The target was cob(I)yrinic acid a,c-diamide adenosyltransferase from Archaeoglobi.

Target sequence, possibly a single domain of the enzyme: MKPGWTRTLLGEAFKDSLVVECVGVVDEANAFVGVAKVFAKKEEVRKTLKEVQKRLFRVCEEFAMGRKVTEKELEWINSEIEKLESEVPKMKSFVILEKDPATAFLSAARAVVRRAERRAFTLYRNGFVSETSVEWLNRLSYLLYLLTLKEGEEFEEVHF

Starting nanobody, numbered sequentially along the chain: QVQLVETGGGLVQAGGSLRLSCVASGGTFSLYYMGWFRQAPGKERDFVAGIRVSDGSTYYQDSVKGRFTISRDNAKNTVYLQMNSLKPEDTAVYYCKALNLRGGLGGLDLYVWGRGTLVTVSS

Here is the predicted structure of the unmutated complex.
Amino acid sequence: MKPGWTRTLLGEAFKDSLVVECVGVVDEANAFVGVAKVFAKKEEVRKTLKEVQKRLFRVCEEFAMGRKVTEKELEWINSEIEKLESEVPKMKSFVILEKDPATAFLSAARAVVRRAERRAFTLYRNGFVSETSVEWLNRLSYLLYLLTLKEGEEFEEVHF
Amino acid sequence: QVQLVETGGGLVQAGGSLRLSCVASGGTFSLYYMGWFRQAPGKERDFVAGIRVSDGSTYYQDSVKGRFTISRDNAKNTVYLQMNSLKPEDTAVYYCKALNLRGGLGGLDLYVWGRGTLVTVSS
């Protein structure tokens, strides 16, 4: 086998393994978003979580098929964030967010999205995906935090 | 498992046309996306065009928009790439790729590549 051939074949397999890992974490996040959606009591939260699930598939189109995430996708998520920021209380202290299944699974989904972001950043550093796709996942973890506040009505402050 | 076979490559003069075909077989009911990529000598494999199975939506790399058309025959599990107004810079091995959600996200069968078909555009 010629030297260039071995490196080329290993390079493609390396990219494939990183993509599969990243998409797998996104799939896990999507599952937790789905559970949170099923338990959510507020219609606005359920509608937004359904749209999040659809857009997680859209992000995977870049990772697997090369259809780059654009500013249009960022506009949607930033608009949702801005709306929710005007509706939820500002936290003054460290709080426990989870008090029912919906808020618990929203918090779990947020944690898994942050892991997906780290996997996507690895893809980005290798030149395989856009910075925009990583930014979208970053904004999603914040959106899920805001949705947790919107779904929950009261929170337990942590006193040390 | 899903298998992809490309056909239709060959030698063509600049300005000419070719139609590539990609036939998918083996466990194809879960196909989500199909698309075409190309790899020119010394370059990385680049996205060319894609089609979503569920609604037929198409997506193109800017450099081929208006010249290439992707289409799908659902009954035959076949994706076509009609390449018009070919240029020497379109010379590459063209690969078909399919995204299959049945294998689960995170499995090695998330997507599959075809073996490729060579397109050479002479000036």

All structures and binding effects here were predictions drawn from computer-built interfaces, not measurements.

## Mutant 1: position 111

Changing Y to E at position 111, in the binder's CDR3, was strongly disfavored by the calculation. The tyrosine had hydrogen-bonded to target D16 and rested against both D16 and V19, on a helical surface. The mutant could not be placed reliably on the target. Glutamate probably did poorly because it removed the ring and brought a negative charge close to an aspartate.

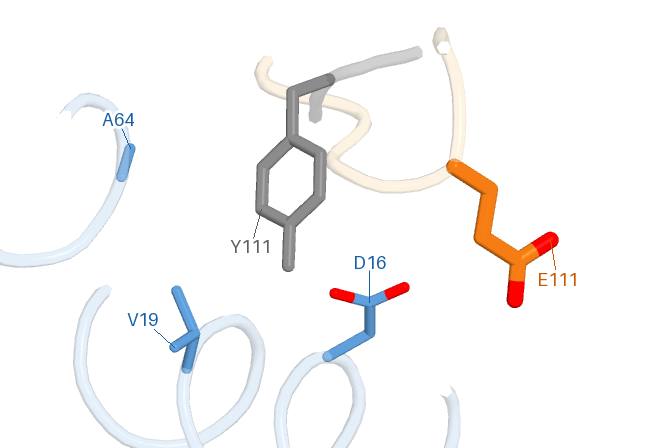
Y to E at position 111, laid onto the earlier design's pose near target D16, V19 and A64, with the old side chain gray, the new one orange and target residues blue. Here and below, any dashes link polar atoms that lie close in one sampled model; some don't hold up in repeat predictions, and the text doesn't count them.

## Mutant 2: position 111

With Y to F at position 111, the binder came out ahead of the starting design in the prediction. Phenylalanine gave up the hydrogen bond to target D16 but stayed against D16 and V19 and also reached V20. The pose shifted, and binder L101 met target F57. Together with the glutamate result, this suggested that the site valued a nonpolar ring beside the valines more than a hydroxyl. This mutant became the working design.

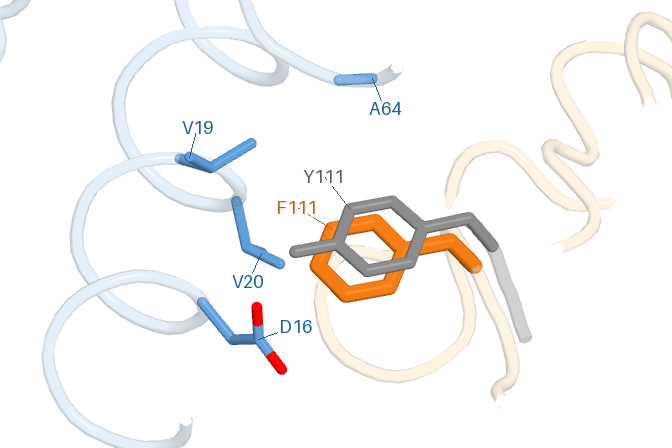
Y to F at position 111, with target D16, V19, V20 and A64.

## Mutant 3: position 35

G to D at position 35, in CDR1, was expected to hurt badly. The glycine had only grazed target M65, and with aspartate no dependable complex emerged. Binder Y33, F37, K97 and L99 already surrounded that methionine, so a new side chain probably had little room, and a charged one would also have been costly to bury.

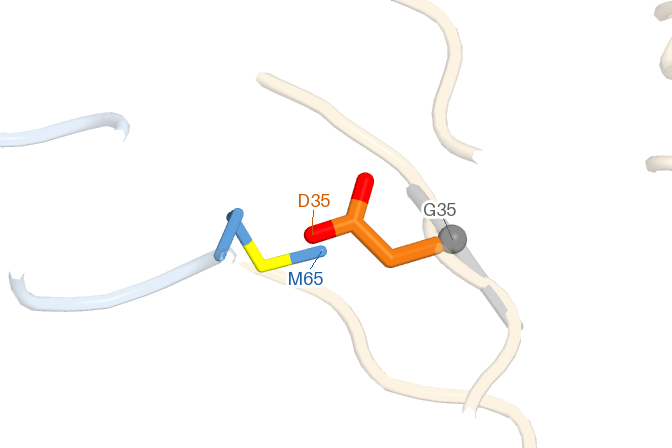
G to D at position 35, laid onto the earlier design's pose beside target M65.

## Mutant 4: position 35

The mutant with G to T at position 35 came out behind the working design in the prediction. Threonine made fuller contact with target M65 than glycine had, but binder F37, K97 and L99 all lost theirs. Even a small, uncharged side chain seemed to displace the methionine from its pocket, so the added contact was a poor trade.

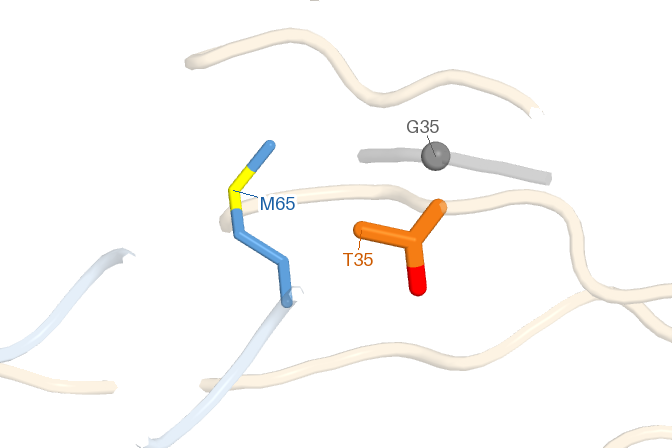
G to T at position 35, next to target M65.

## Mutant 5: position 59

The calculation heavily disfavored Y to R at position 59, in CDR2. The tyrosine had lain against R67, in a target loop, and the mutant had no trustworthy binding pose. An aromatic ring is a good partner for an arginine side chain. Its replacement probably cost that pairing and added positive charge where binder R52 was already close to target R67.

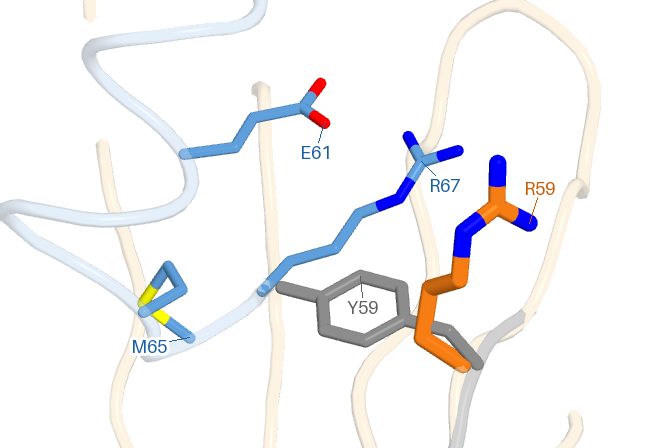
Y to R at position 59, laid onto the earlier design's pose near target E61, M65 and R67.

## Mutant 6: positions 32 and 35

Two CDR1 mutations, Y to H at position 32 and G to E at position 35, together came out far behind in the prediction. Binder Y32 had touched target F57 and hydrogen-bonded to E61, while binder G35 had skimmed target M65. The modelling found no convincing arrangement for the mutant. Glutamate fitted the pattern of crowding at position 35, but the effect of the histidine could not be separated from it.

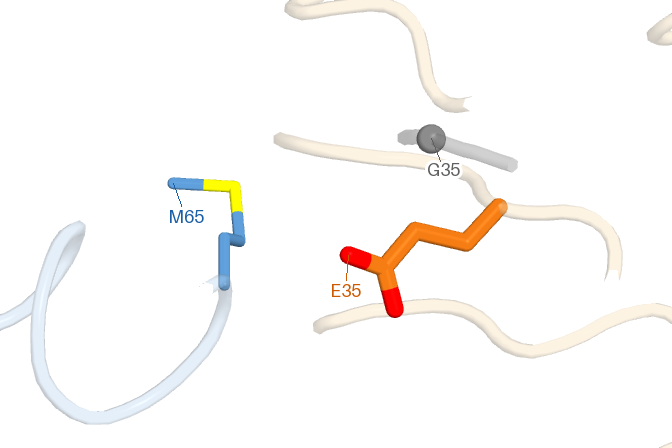
G to E at position 35, beside target M65.

## Mutant 7: position 35

G to V at position 35 was expected to hurt a great deal. Where glycine had lightly brushed target M65, valine left the complex without a reliable pose. A hydrophobic side chain might have seemed a natural match for methionine, but its poor showing suggested that the main problem here was space rather than polarity. Glycine stayed.

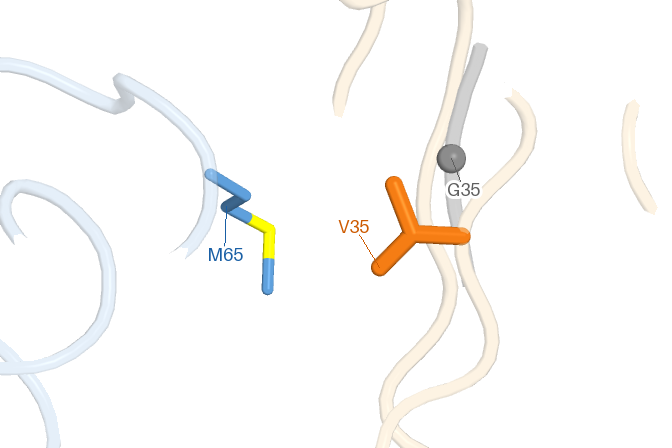
G to V at position 35, with target M65.

## Mutant 8: position 59

Swapping Y to T at position 59 left the binder far behind in the prediction. The tyrosine's contact with target R67 gave way to a complex too uncertain to interpret. Threonine carried no charge, so repulsion could not explain both this result and the arginine one. The more likely common cause was loss of the broad aromatic face.

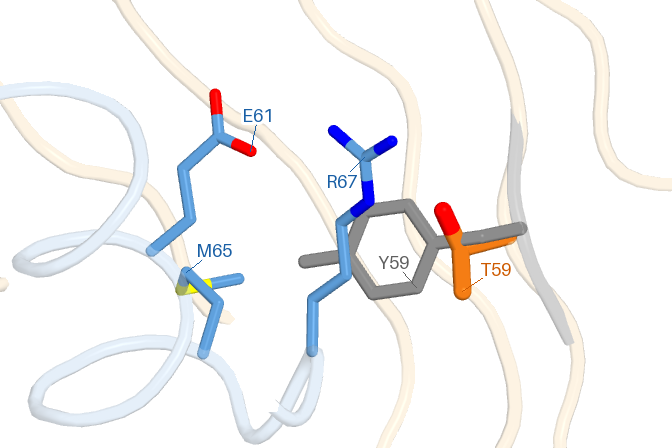
Y to T at position 59, laid onto the earlier design's pose near target E61, M65 and R67.

## Mutant 9: position 99

L to I at position 99, in CDR3, was disfavored by the calculation. Leucine had touched both target A64 and M65, whereas isoleucine kept only M65. As the pose moved, binder K97 lost target M65 and binder L101 lost target F57. New contacts, from binder L105 to target V23 and F57 and from binder F111 to target A64, did not compensate. Since the two residues are equally large and similarly hydrophobic, isoleucine's branch near the backbone was probably the poorer fit.

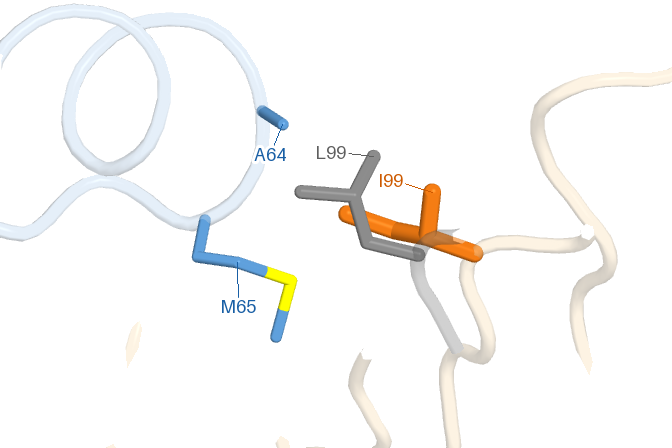
L to I at position 99, with target A64 and M65.

## Mutant 10: positions 52 and 59

Combining R to H at position 52 with Y to N at position 59, both in CDR2, was expected to hurt. Binder R52 had formed a salt bridge with target E61, despite lying near the like-charged R67. Histidine touched E61 and hydrogen-bonded to it instead, while asparagine stayed against target R67 and added a hydrogen bond there.

The pose shifted, and binder L105 gained a backbone hydrogen bond with target D27. However, binder F47 lost contact with target M65, and binder W113 lost its hydrogen bond to target D16. The new polar contacts apparently did not repay these losses along with the salt bridge and the ring, though neither mutation could be blamed alone.

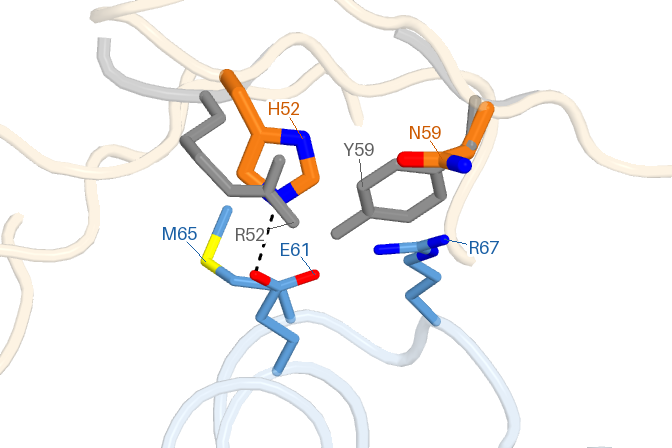
R to H at position 52 and Y to N at position 59, with target E61, M65 and R67.

## Mutant 11: position 101

The prediction put L to D at position 101, in CDR3, far behind the working design. Leucine had rested on target F57, but aspartate found no lasting partner. The binder also shifted, and its L110 came away from target V23. A short, charged side chain was probably ill suited to the phenyl ring, and its effect seemed to spread along the loop.

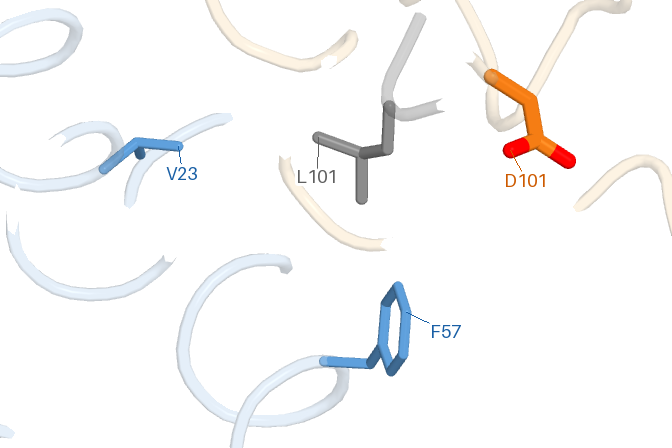
L to D at position 101, with target V23 and F57.

## Mutant 12: position 32

Y to W at position 32, in CDR1, came out about level in the prediction. Tryptophan kept the tyrosine's contact with target F57 and extended to C60, but gave up the hydrogen bond to E61. In the shifted pose, binder L101 lost target F57. The gains and losses appeared to cancel, and the working design kept its tyrosine.

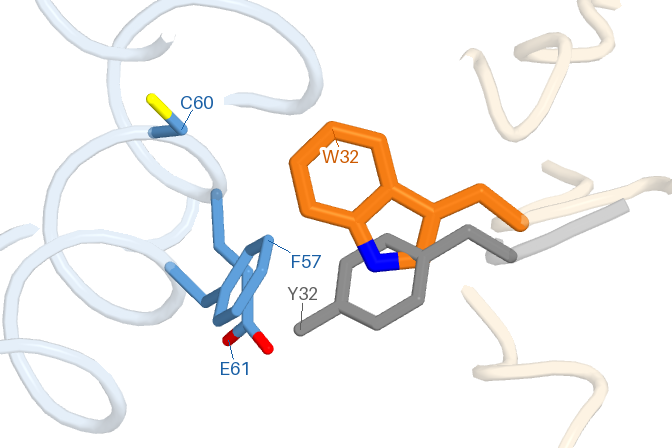
Y to W at position 32, with target F57, C60 and E61.

## Mutant 13: positions 105 and 107

The CDR3 pair of L to V at position 105 and G to D at position 107 was favored by the calculation. Binder L105 had made only marginal contact with target D27, and valine made no consistent contact at all. At position 107, aspartate settled against target V20, which glycine had merely grazed. Aspartate is not an obvious partner for valine, so the contacts did not fully explain the gain, and neither mutation was tested alone. Both were carried into the working design.

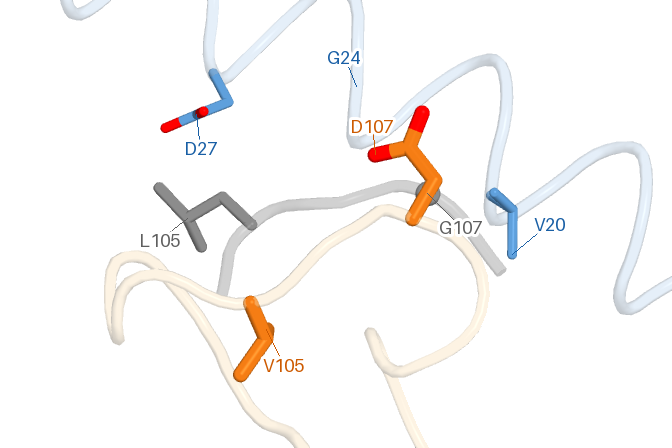
L to V at position 105 and G to D at position 107, with target V20, G24 and D27.

## Mutant 14: position 59

Y to W at position 59 was expected to help. Tryptophan preserved the contact with target R67, and it also lay against M65 and hydrogen-bonded to that residue's backbone. Elsewhere, binder Y33 gained a hydrogen bond to target E61 and binder R45 a backbone hydrogen bond with target E12, while binder Y32 let go of target F57 and E61.

The indole offered a wider aromatic face and an NH donor, which plausibly let it span both target residues. This agreed with the poorer predictions for every mutant lacking a ring here. The mutation joined the working design.

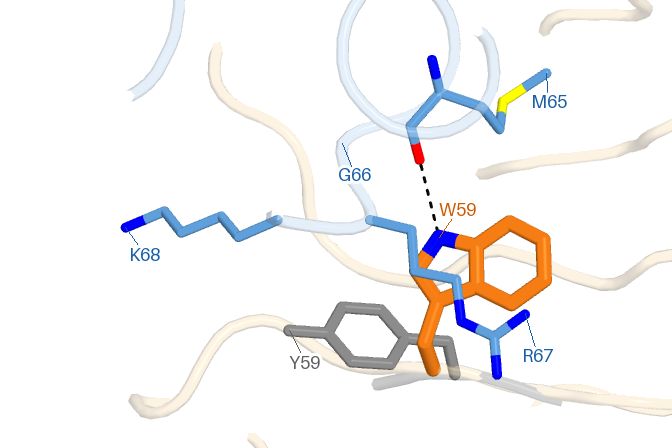
Y to W at position 59, with target M65, G66, R67 and K68.

## Mutant 15: positions 99 and 107

L to K at position 99 together with D to P at position 107, both in CDR3, was strongly disfavored by the calculation. Lysine kept the leucine's contact with target A64 but lost M65, and proline did not hold the aspartate's contact with target V20. Binder F111 gained target A64 but lost D16, while binder L101 and L110 lost target C60 and V23, respectively. A charge beside the methionine pocket or a stiffened loop could each have contributed, and the pairing left their shares unresolved.

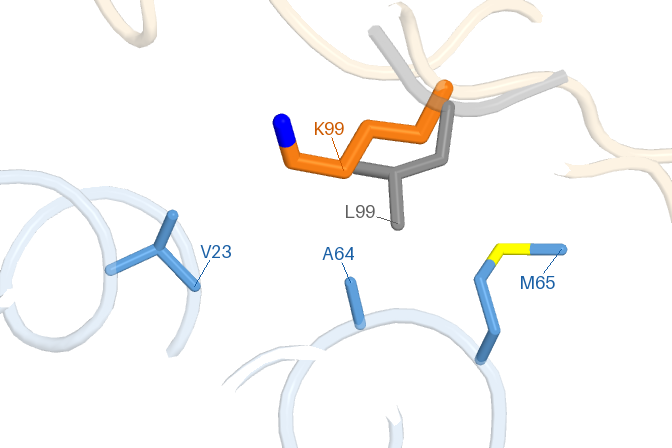
L to K at position 99, with target V23, A64 and M65.

## What the predictions favored

The best design overall was mutant 14, which came out far ahead of the start in the prediction and had a confidently modelled interface. It carried Y to W at position 59, L to V at position 105, G to D at position 107 and Y to F at position 111.

Final sequence: QVQLVETGGGLVQAGGSLRLSCVASGGTFSLYYMGWFRQAPGKERDFVAGIRVSDGSTWYQDSVKGRFTISRDNAKNTVYLQMNSLKPEDTAVYYCKALNLRGGVGDLDLFVWGRGTLVTVSS

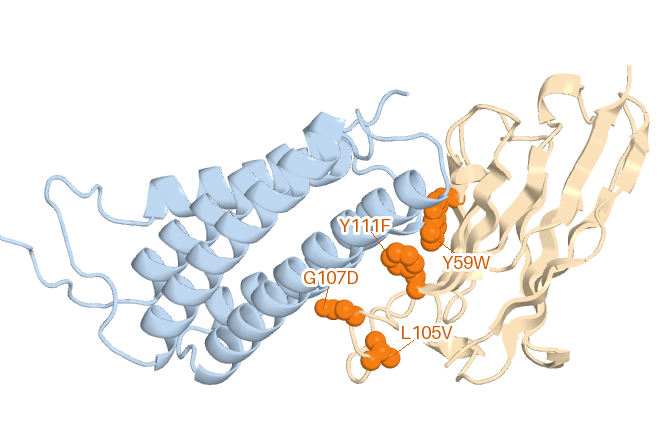
The whole final complex, with the target pale blue, the binder pale orange and the side chains that differ from the start as orange spheres.

The predictions favored a snug pocket around target M65, formed by binder Y33, F37, F47, W59, K97 and L99. Glycine was preferred at position 35, apparently to leave room, and leucine at position 99. Position 59 did best with a large aromatic spanning target M65 and R67. Polar support came from binder Y33 and R52 at target E61, binder K97 at the backbone of target A64, binder R45 at target E12 and binder W113 at target D16, though none of these was tested alone.

On the target's helices, the calculation favored nonpolar CDR3 side chains: L101 against target F57 and C60, and F111 against target D16, V19 and V20, with the unmutated L110 covering target V20 and V23. Binder V105 and D107 were supported only as a pair, and position 32 accepted tyrosine or tryptophan about equally. The changes to avoid, by these predictions, were adding a side chain at position 35, removing the ring at position 59, disturbing the leucine at position 99, and placing an acidic residue at position 101 or 111.